The target was a GFA family protein from Alphaproteobacteria, possibly a single domain of it. Its site combined acidic and basic side chains on strands and loops with a proline-rich C-terminal tail, and the binder was an antibody Fv.

Target sequence: MPKGSCLCGAVRFTIDAEIAEATACHCSQCRKQTGHFLVDCEVPRKALSVTGDVTWFRSSRKVRRGFCATCGSVLFWDPVIDTDWTAVAMGAIDAPTGARLTRHIYTSQKGDYYRIPEDEEQEAFPPC

Starting design: VH: QVQLVQSGAEVKKPGASVKVSCKASGYIFTDYYMSWVRQAPGQGLEWMGVIFDGGPTKYAQKLQGRVTMTTDTSTSTAYMELRSLRSDDTAVYYCARKTHRKMDVWGQGTTVTVSS VL: DIQMTQSPSSLSASVGDRVTITCRASEDIYEAFSWYQQKPGKAPKLLIYAATNLQTGVPSRFSGSGSGTDFTLTISSLQPEDFATYYCQQYRRGITFGQGTKLEIK

The predicted pose of the binder on its target:
Amino acid sequence: MPKGSCLCGAVRFTIDAEIAEATACHCSQCRKQTGHFLVDCEVPRKALSVTGDVTWFRSSRKVRRGFCATCGSVLFWDPVIDTDWTAVAMGAIDAPTGARLTRHIYTSQKGDYYRIPEDEEQEAFPPC
Amino acid sequence: QVQLVQSGAEVKKPGASVKVSCKASGYIFTDYYMSWVRQAPGQGLEWMGVIFDGGPTKYAQKLQGRVTMTTDTSTSTAYMELRSLRSDDTAVYYCARKTHRKMDVWGQGTTVTVSS
Amino acid sequence: DIQMTQSPSSLSASVGDRVTITCRASEDIYEAFSWYQQKPGKAPKLLIYAATNLQTGVPSRFSGSGSGTDFTLTISSLQPEDFATYYCQQYRRGITFGQGTKLEIK
Repeated sequence: MPKGSCLCGAVRFTIDAEIAEATACHCSQCRKQTGHFLVDCEVPRKALSVTGDVTWFRSSRKVRRGFCATCGSVLFWDPVIDTDWTAVAMGAIDAPTGARLTRHIYTSQKGDYYRIPEDEEQEAFPPC
Repeated sequence: QVQLVQSGAEVKKPGASVKVSCKASGYIFTDYYMSWVRQAPGQGLEWMGVIFDGGPTKYAQKLQGRVTMTTDTSTSTAYMELRSLRSDDTAVYYCARKTHRKMDVWGQGTTVTVSS
Repeated sequence: DIQMTQSPSSLSASVGDRVTITCRASEDIYEAFSWYQQKPGKAPKLLIYAATNLQTGVPSRFSGSGSGTDFTLTISSLQPEDFATYYCQQYRRGITFGQGTKLEIK
């Protein structure tokens, strides 16, 4: 069962589901919040158990972003209107994750300072 | 409550264009994407494309260059225009409200008949 | 394009039967998979999304299973209102539907 935390340990979580695929989001909000791009995995909301106080930033009408106010760790990307799933930052999950980064979305807003591996799928916009 | 109401049936000649409308009600229009799916008589479902919030589109490769999807957020209406019509474009055209994982609400369908 | 192949193309069954319809993807689509029901003259209706999740308002006799390339829709006890055509659909890359399975009730 995957588990993880913020850097300081004040927020901890477990995921009662397998994680197989991770997606990189290159949108400007993800880049400004993380300092690069956000790699996350989608999990059923019911599978995610969280302890500690998560601070939320409502970055748009459809999205709130969870982080630790003590250490700044980016933890969750949460689709406010879609109540059956949420997303967990891969960097907050303890190894082994069992996941592979296979897809990049919002590449139309990608930073100019890096390249995306050619064997990883790219979408200019959100996934279908 | 949530409802998609499409424009009425159309009869067109080959080479013409058709623009089908899809009026949404009962939800916040800009929270969802709109997808279009067609079905030729006696045939299966064929995805045509999606318009994302903010205007970006992705079209089925078969239709690239012939289809344009747009929205008018002030009237909560989506549009699908198909150009250079051929007889094999005869179908029922559906709009469907879309999230990342679902097309959960569908319009009633618009029959488009292309005949000479 | 990702091809979706359904089996069987049609079947007949009696009320109360357990019915299974399968769908195979031409490449790994993980769980990016849905099932739809369509009755004659009506728009399709979503049954199952993300391979296994039952859409709100769909009877619990419907269930979905599978991941990767092989997916199954099961109706545990067939009812008269289940006469319809069933379509599988992938959304991993673009959207592709299977060709449909027509279910006839004896």

Every structure and outcome here came from a model's prediction, and none from an experiment. Numbering is sequential along each chain and follows no antibody scheme. Binder residues are marked VH or VL. Each round was made from, and compared with, the parent sequence, meaning the best design up to that point.

In round 1, the VH H100->T/VL Y91->R variant, set against the parent sequence, was predicted to be a far weaker binder. VH H100, in CDR-H3, had hydrogen-bonded to target E42 and lain against W85 and P127, while VL Y91, in CDR-L3, only grazed target C128. The variant could not be placed reliably. Threonine may have been too short to cover the histidine's contacts, though the two replacements were not separated.

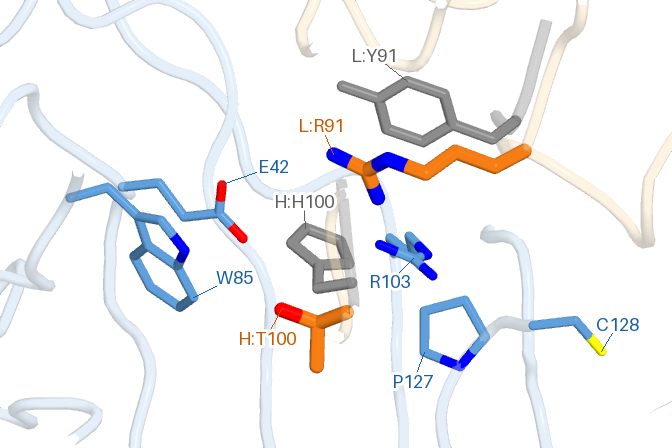
VH H100->T/VL Y91->R near target E42, W85, R103, P127 and C128, with old side chains gray, new ones orange and target residues blue. Dashes in these pictures mark polar contacts in a single prediction; some don't hold up in repeat predictions, and the text doesn't count them.

Round 2 tried VL R92->G/VL G94->L, by the model's reckoning a much weaker binder. VL R92, in CDR-L3, had formed salt bridges with target E21 and E121 and rested against R103, to which it also made a backbone hydrogen bond. VL G94 lay at the edge of target C128. No dependable pose emerged. Glycine removed the charge pairing, and leucine may have crowded the target's tail.

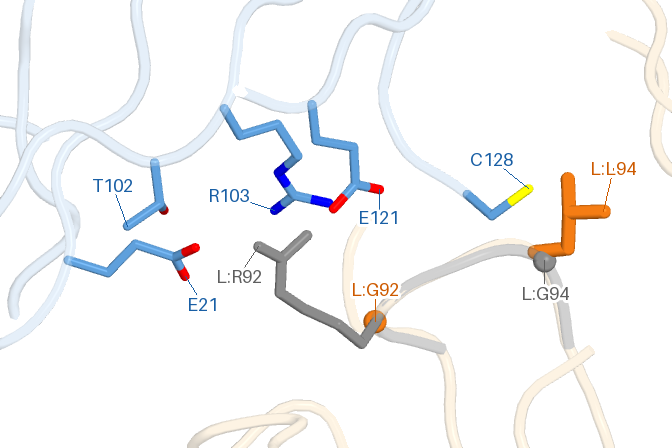
VL R92->G/VL G94->L laid onto the earlier pose, with target E21, T102, R103, E121 and C128.

With VH V50->S/VL R93->Y in round 3, predicted binding went down steeply. VH V50, in CDR-H2, had only brushed target C128, and VL R93, in CDR-L3, did the same at target E121 and E123. The model found no convincing complex. Such light contacts did not explain so large a fall, although losing a positive charge near two glutamates could have contributed.

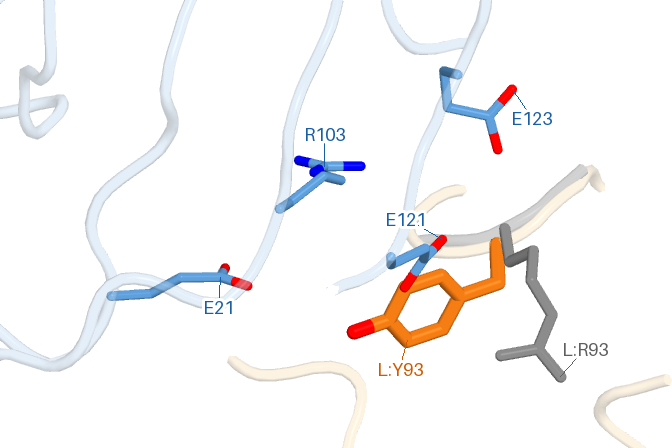
VL R93->Y laid onto the earlier pose, with target E21, R103, E121 and E123.

The VH D31->Y/VL Y30->W variant of round 4 probably bound far worse, according to the model. VH D31, in CDR-H1, had paired with target R61 and touched I81, and VL Y30, in CDR-L1, had leaned on target E21. Both side chains grew and a salt bridge became impossible. With the new pose uncertain, neither crowding nor lost charge could be singled out.

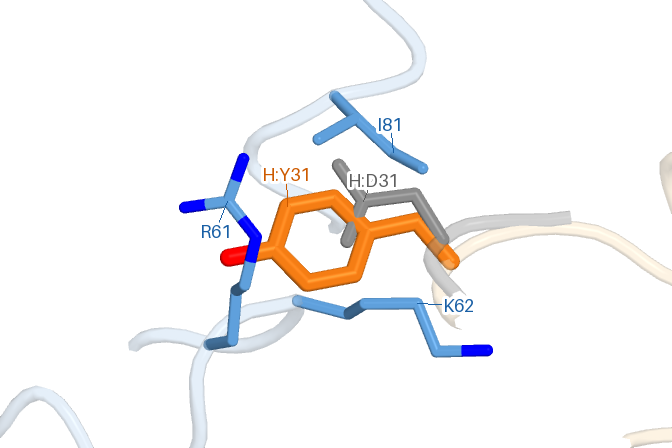
VH D31->Y laid onto the earlier pose, with target R61, K62 and I81.

In round 5, the VH P56->D/VL Y91->R variant was a stronger predicted binder and became the parent sequence. The CDR-H2 aspartate lay against target F125, as the proline had. VL R91 made firmer contact with target C128 than the tyrosine, and VL I95 joined it there. VH H100 gained packing on target E42, while VH R101 lost its salt bridge to that residue. A long, positive side chain plausibly suited C128, which carried the modelled chain's terminal carboxylate, but credit belonged to the pair. The result also pointed to VH H100->T as the likelier problem in round 1.

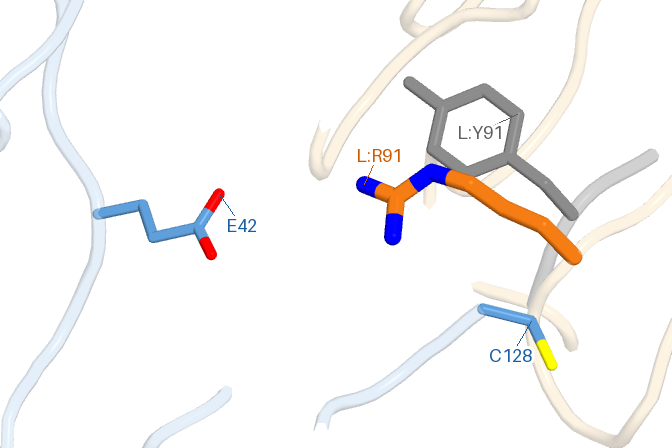
VL Y91->R with target E42 and C128.

Round 6 made VH K58->N/VL R93->Y, which the model rated a much weaker binder than the parent sequence. VH K58, in CDR-H2, had formed a salt bridge with target E123 and touched C128, and VL R93 by now paired with target E121. The variant had no reliable placement. Removing two positive charges from this acidic stretch was a likely cause.

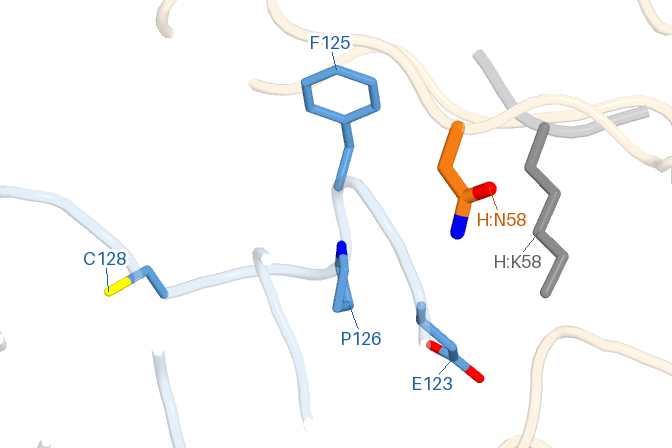
VH K58->N with target E123, F125, P126 and C128.

Under VH D31->E/VL R93->A in round 7, computed binding dropped sharply. VH D31 had contacted target R61, K62 and I81, with a salt bridge to the first and a backbone hydrogen bond to the second. Glutamate kept the charge but lengthened its reach, while alanine could not replace the VL R93 bridge to target E121. Either might have mattered, and no trustworthy pose was available to decide.

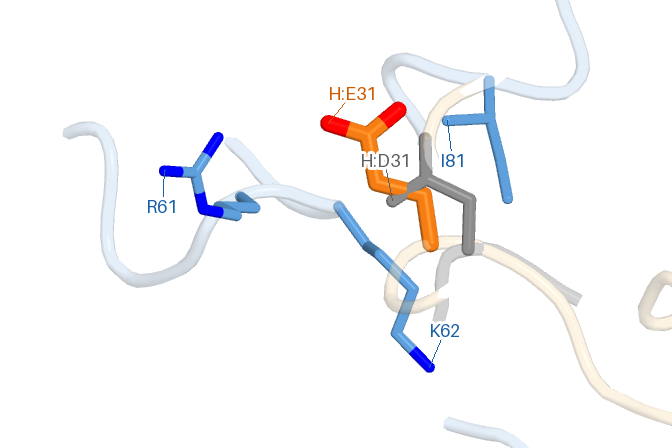
VH D31->E with target R61, K62 and I81.

Round 8's VH T99->G variant probably bound better, as modelled, and was carried forward. This CDR-H3 position stayed at the fringe of target D82, now also brushing I81. Its neighbors changed more: VH H100 settled against target I81, and both it and VH R101 gained backbone hydrogen bonds to D82. This came at the cost of the VH H100 hydrogen bond to target E42 and some VH D31 contact with R61 and K62. Glycine's small size and flexibility apparently let CDR-H3 fit the target loop more closely.

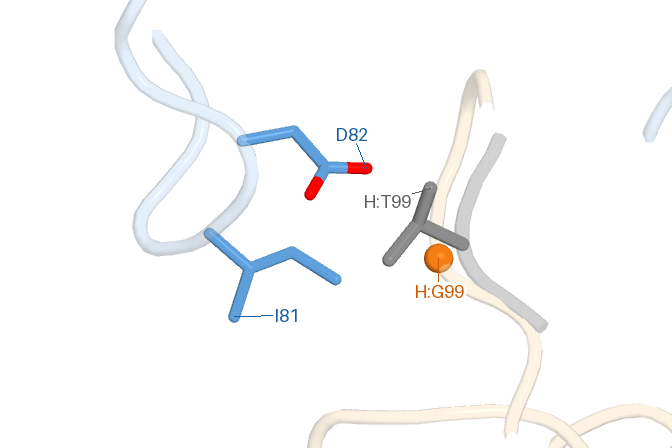
VH T99->G with target I81 and D82.

In round 9, the VL R92->H variant was a weaker predicted binder than the parent sequence. Histidine kept the backbone hydrogen bond to target R103 and hydrogen-bonded to E21, but the salt bridges to E21 and E121 and the packing on R103 were gone. VL R91 gained a bridge to target E42 without making up the difference. Arginine's length and charge seemed worth its closeness to the positive R103.

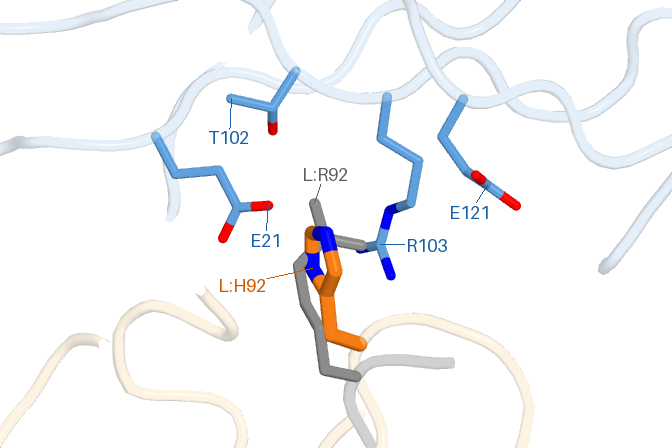
VL R92->H with target E21, T102, R103 and E121.

Round 10 tested VH K102->R, computed to be as good a binder as the parent sequence, which was retained. The CDR-H3 lysine had hardly reached target D82, whereas arginine formed salt bridges with D82 and D84. These brought no clear gain, perhaps because exposed charges give up favorable contact with water in order to pair.

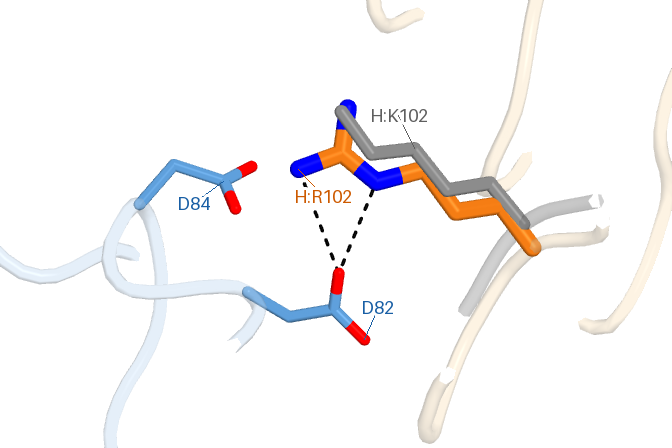
VH K102->R with target D82 and D84.

With VH K58->R/VL R93->H in round 11, expected binding went down. VH R58 kept the lysine's salt bridge to target E123 and added contact with C128. VL H93 touched and hydrogen-bonded to target E121, which the arginine only skimmed in this parent sequence. Elsewhere, VH Y33 lost contact with target P126. That loss or the reduced positive charge may have outweighed the new contacts.

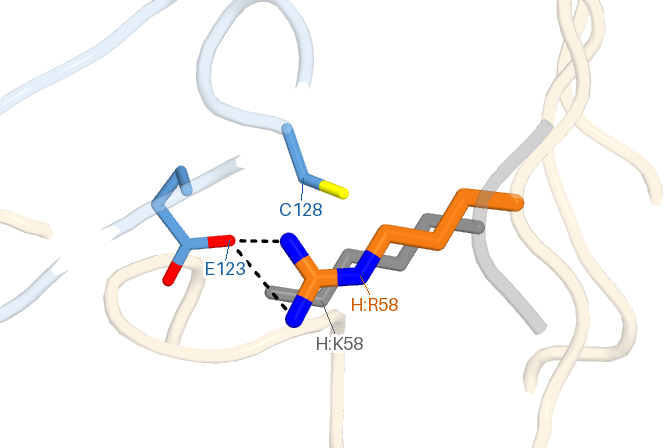
VH K58->R with target E123 and C128.

The VH Y33->W variant of round 12 probably bound about equally, by prediction, and was not kept. Both CDR-H1 rings lay against target P126. Aromatic faces generally suit proline, and the larger ring found no additional partner.

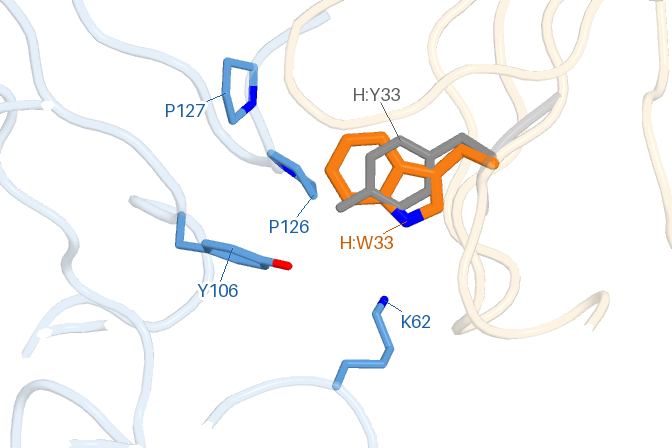
VH Y33->W with target K62, Y106, P126 and P127.

In round 13, the VH Y32->K variant, compared with the parent sequence, was a far weaker binder in the model. The CDR-H1 tyrosine had rested on target I81, while lysine merely approached D82. VH H100 lost its contacts with target I81 and D82 and returned to E42, and VH Y33 left P126. The ring thus appeared both to cover a hydrophobic residue and to support the CDR-H3 fit gained in round 8.

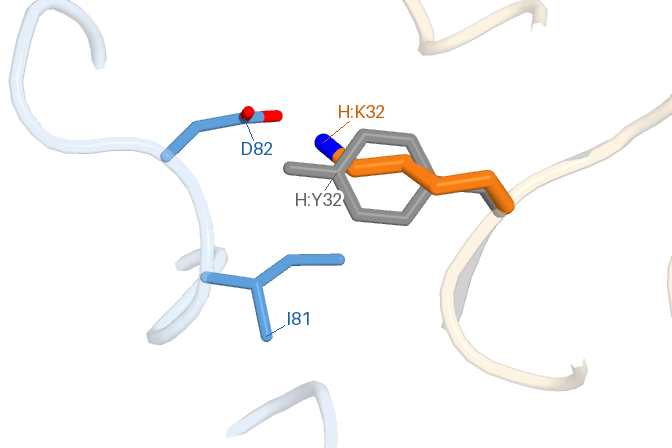
VH Y32->K with target I81 and D82.

Round 14 introduced VH G54->E/VH D56->V in CDR-H2, giving a stronger binder by the model's reckoning and a new parent sequence. VH position 54 had no lasting target contact before or after, and valine touched target F125 and P126 only lightly, where aspartate had packed on F125. Elsewhere, VH T30 gained a hydrogen bond to target R61 and a backbone one to K62, and VH Y33 moved from P126 to K62. VH F52 lost contact with target F125, and VH R101 its backbone bond to D82. The gain may have come from a shift toward the basic R61–K62 loop, but could not be assigned to either replacement.

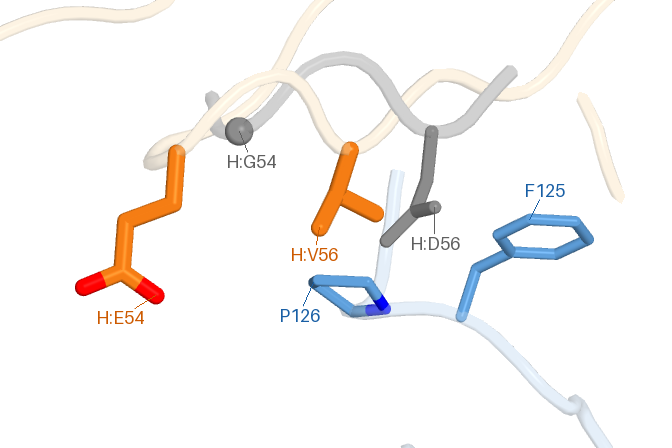
VH G54->E/VH D56->V with target F125 and P126.

For VH Y32->S/VL R92->G in round 15, modelled binding fell a long way, and the pose became unreliable. The pair removed the ring on target I81 and the salt bridges to target E21 and E121. Both positions had already proved sensitive to single replacements, so each probably contributed.

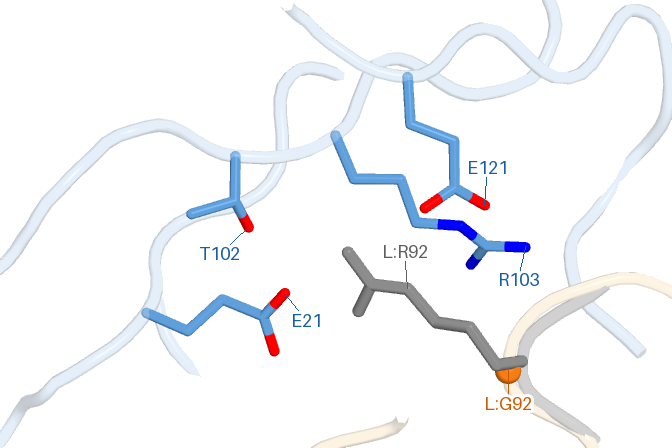
VL R92->G laid onto the earlier pose, with target E21, T102, R103 and E121.

Round 16's VH D53->P/VL R92->Y variant probably bound much worse, going by the prediction. VH D53, in CDR-H2, had paired with target K62, and VL R92 with target E21 and E121. Neither new residue could form a salt bridge, and proline may also have distorted its loop. The model settled on no clear complex.

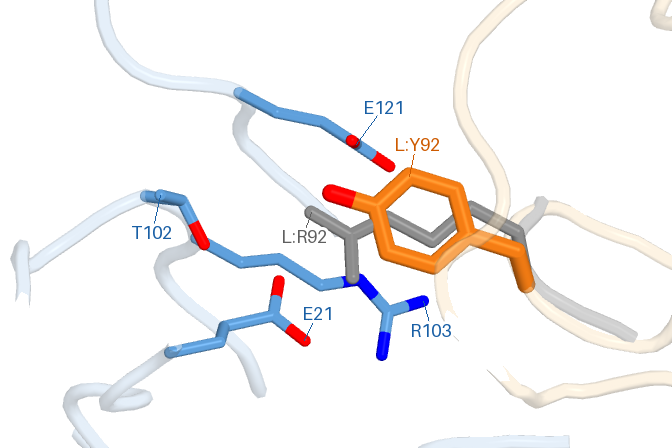
VL R92->Y laid onto the earlier pose, with target E21, T102, R103 and E121.

In round 17, the VL R93->K variant was predicted to be an equivalent binder, and the parent sequence stood. Arginine had sat loosely near target R103, E121 and E123, whereas lysine rested on E121. VH K58 lost packing on target E123, and VH D104 was no longer close to the like-charged target D82. Keeping the positive charge may have been enough, since every variant that gave it up had fared worse, though always alongside another replacement.

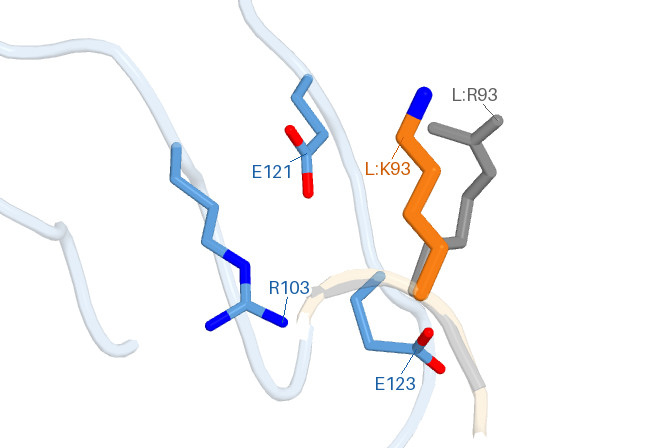
VL R93->K with target R103, E121 and E123.

The best design was that of round 14, with a confidently modelled interface and far stronger predicted binding than the start. Its net replacements were VH G54->E/VH P56->V/VH T99->G/VL Y91->R.

Final design: VH: QVQLVQSGAEVKKPGASVKVSCKASGYIFTDYYMSWVRQAPGQGLEWMGVIFDEGVTKYAQKLQGRVTMTTDTSTSTAYMELRSLRSDDTAVYYCARKGHRKMDVWGQGTTVTVSS VL: DIQMTQSPSSLSASVGDRVTITCRASEDIYEAFSWYQQKPGKAPKLLIYAATNLQTGVPSRFSGSGSGTDFTLTISSLQPEDFATYYCQQRRRGITFGQGTKLEIK

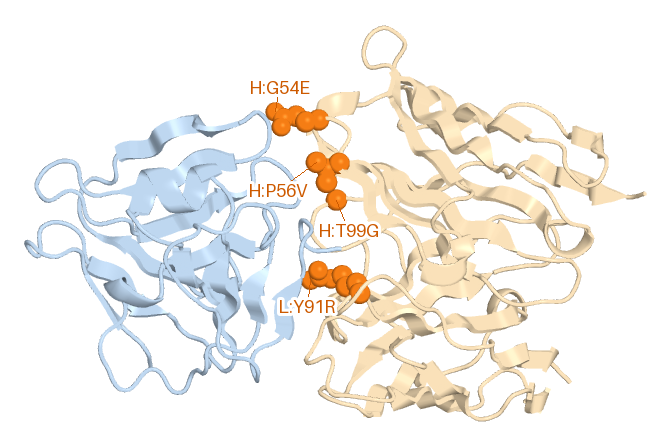
The whole final complex, with the target pale blue, the binder pale orange and side chains that differ from the start as orange spheres.

The predictions favored a binder that matched the target's charges and fitted closely around its I81. The best-supported choices, each isolated by a single replacement, were arginine at VL 92 between target E21 and E121, an aromatic ring at VH 32 on I81, and glycine at VH 99. VH H100 lay against target K62, I81 and W85, with VH R101 pairing with E42 and VL Y49 hydrogen-bonding to D84.

With less direct support, they favored positive side chains at VH 58 and VL 93 near target E123 and E121, and VH K98 and VL R91 hydrogen-bonding to the backbone of C128. That last site may differ if the natural chain continues. The basic target loop at R61 and K62 was met by the polar VH T30 and acidic VH D53, and the tail prolines by the aromatic VH F52.

The changes to avoid, by these predictions, were neutralizing VL R92, stripping the ring from VH 32 and, less certainly, shortening VH H100 or removing other charges that faced the target. Extra salt bridges at VH 102 and a larger ring at VH 33 offered no predicted benefit.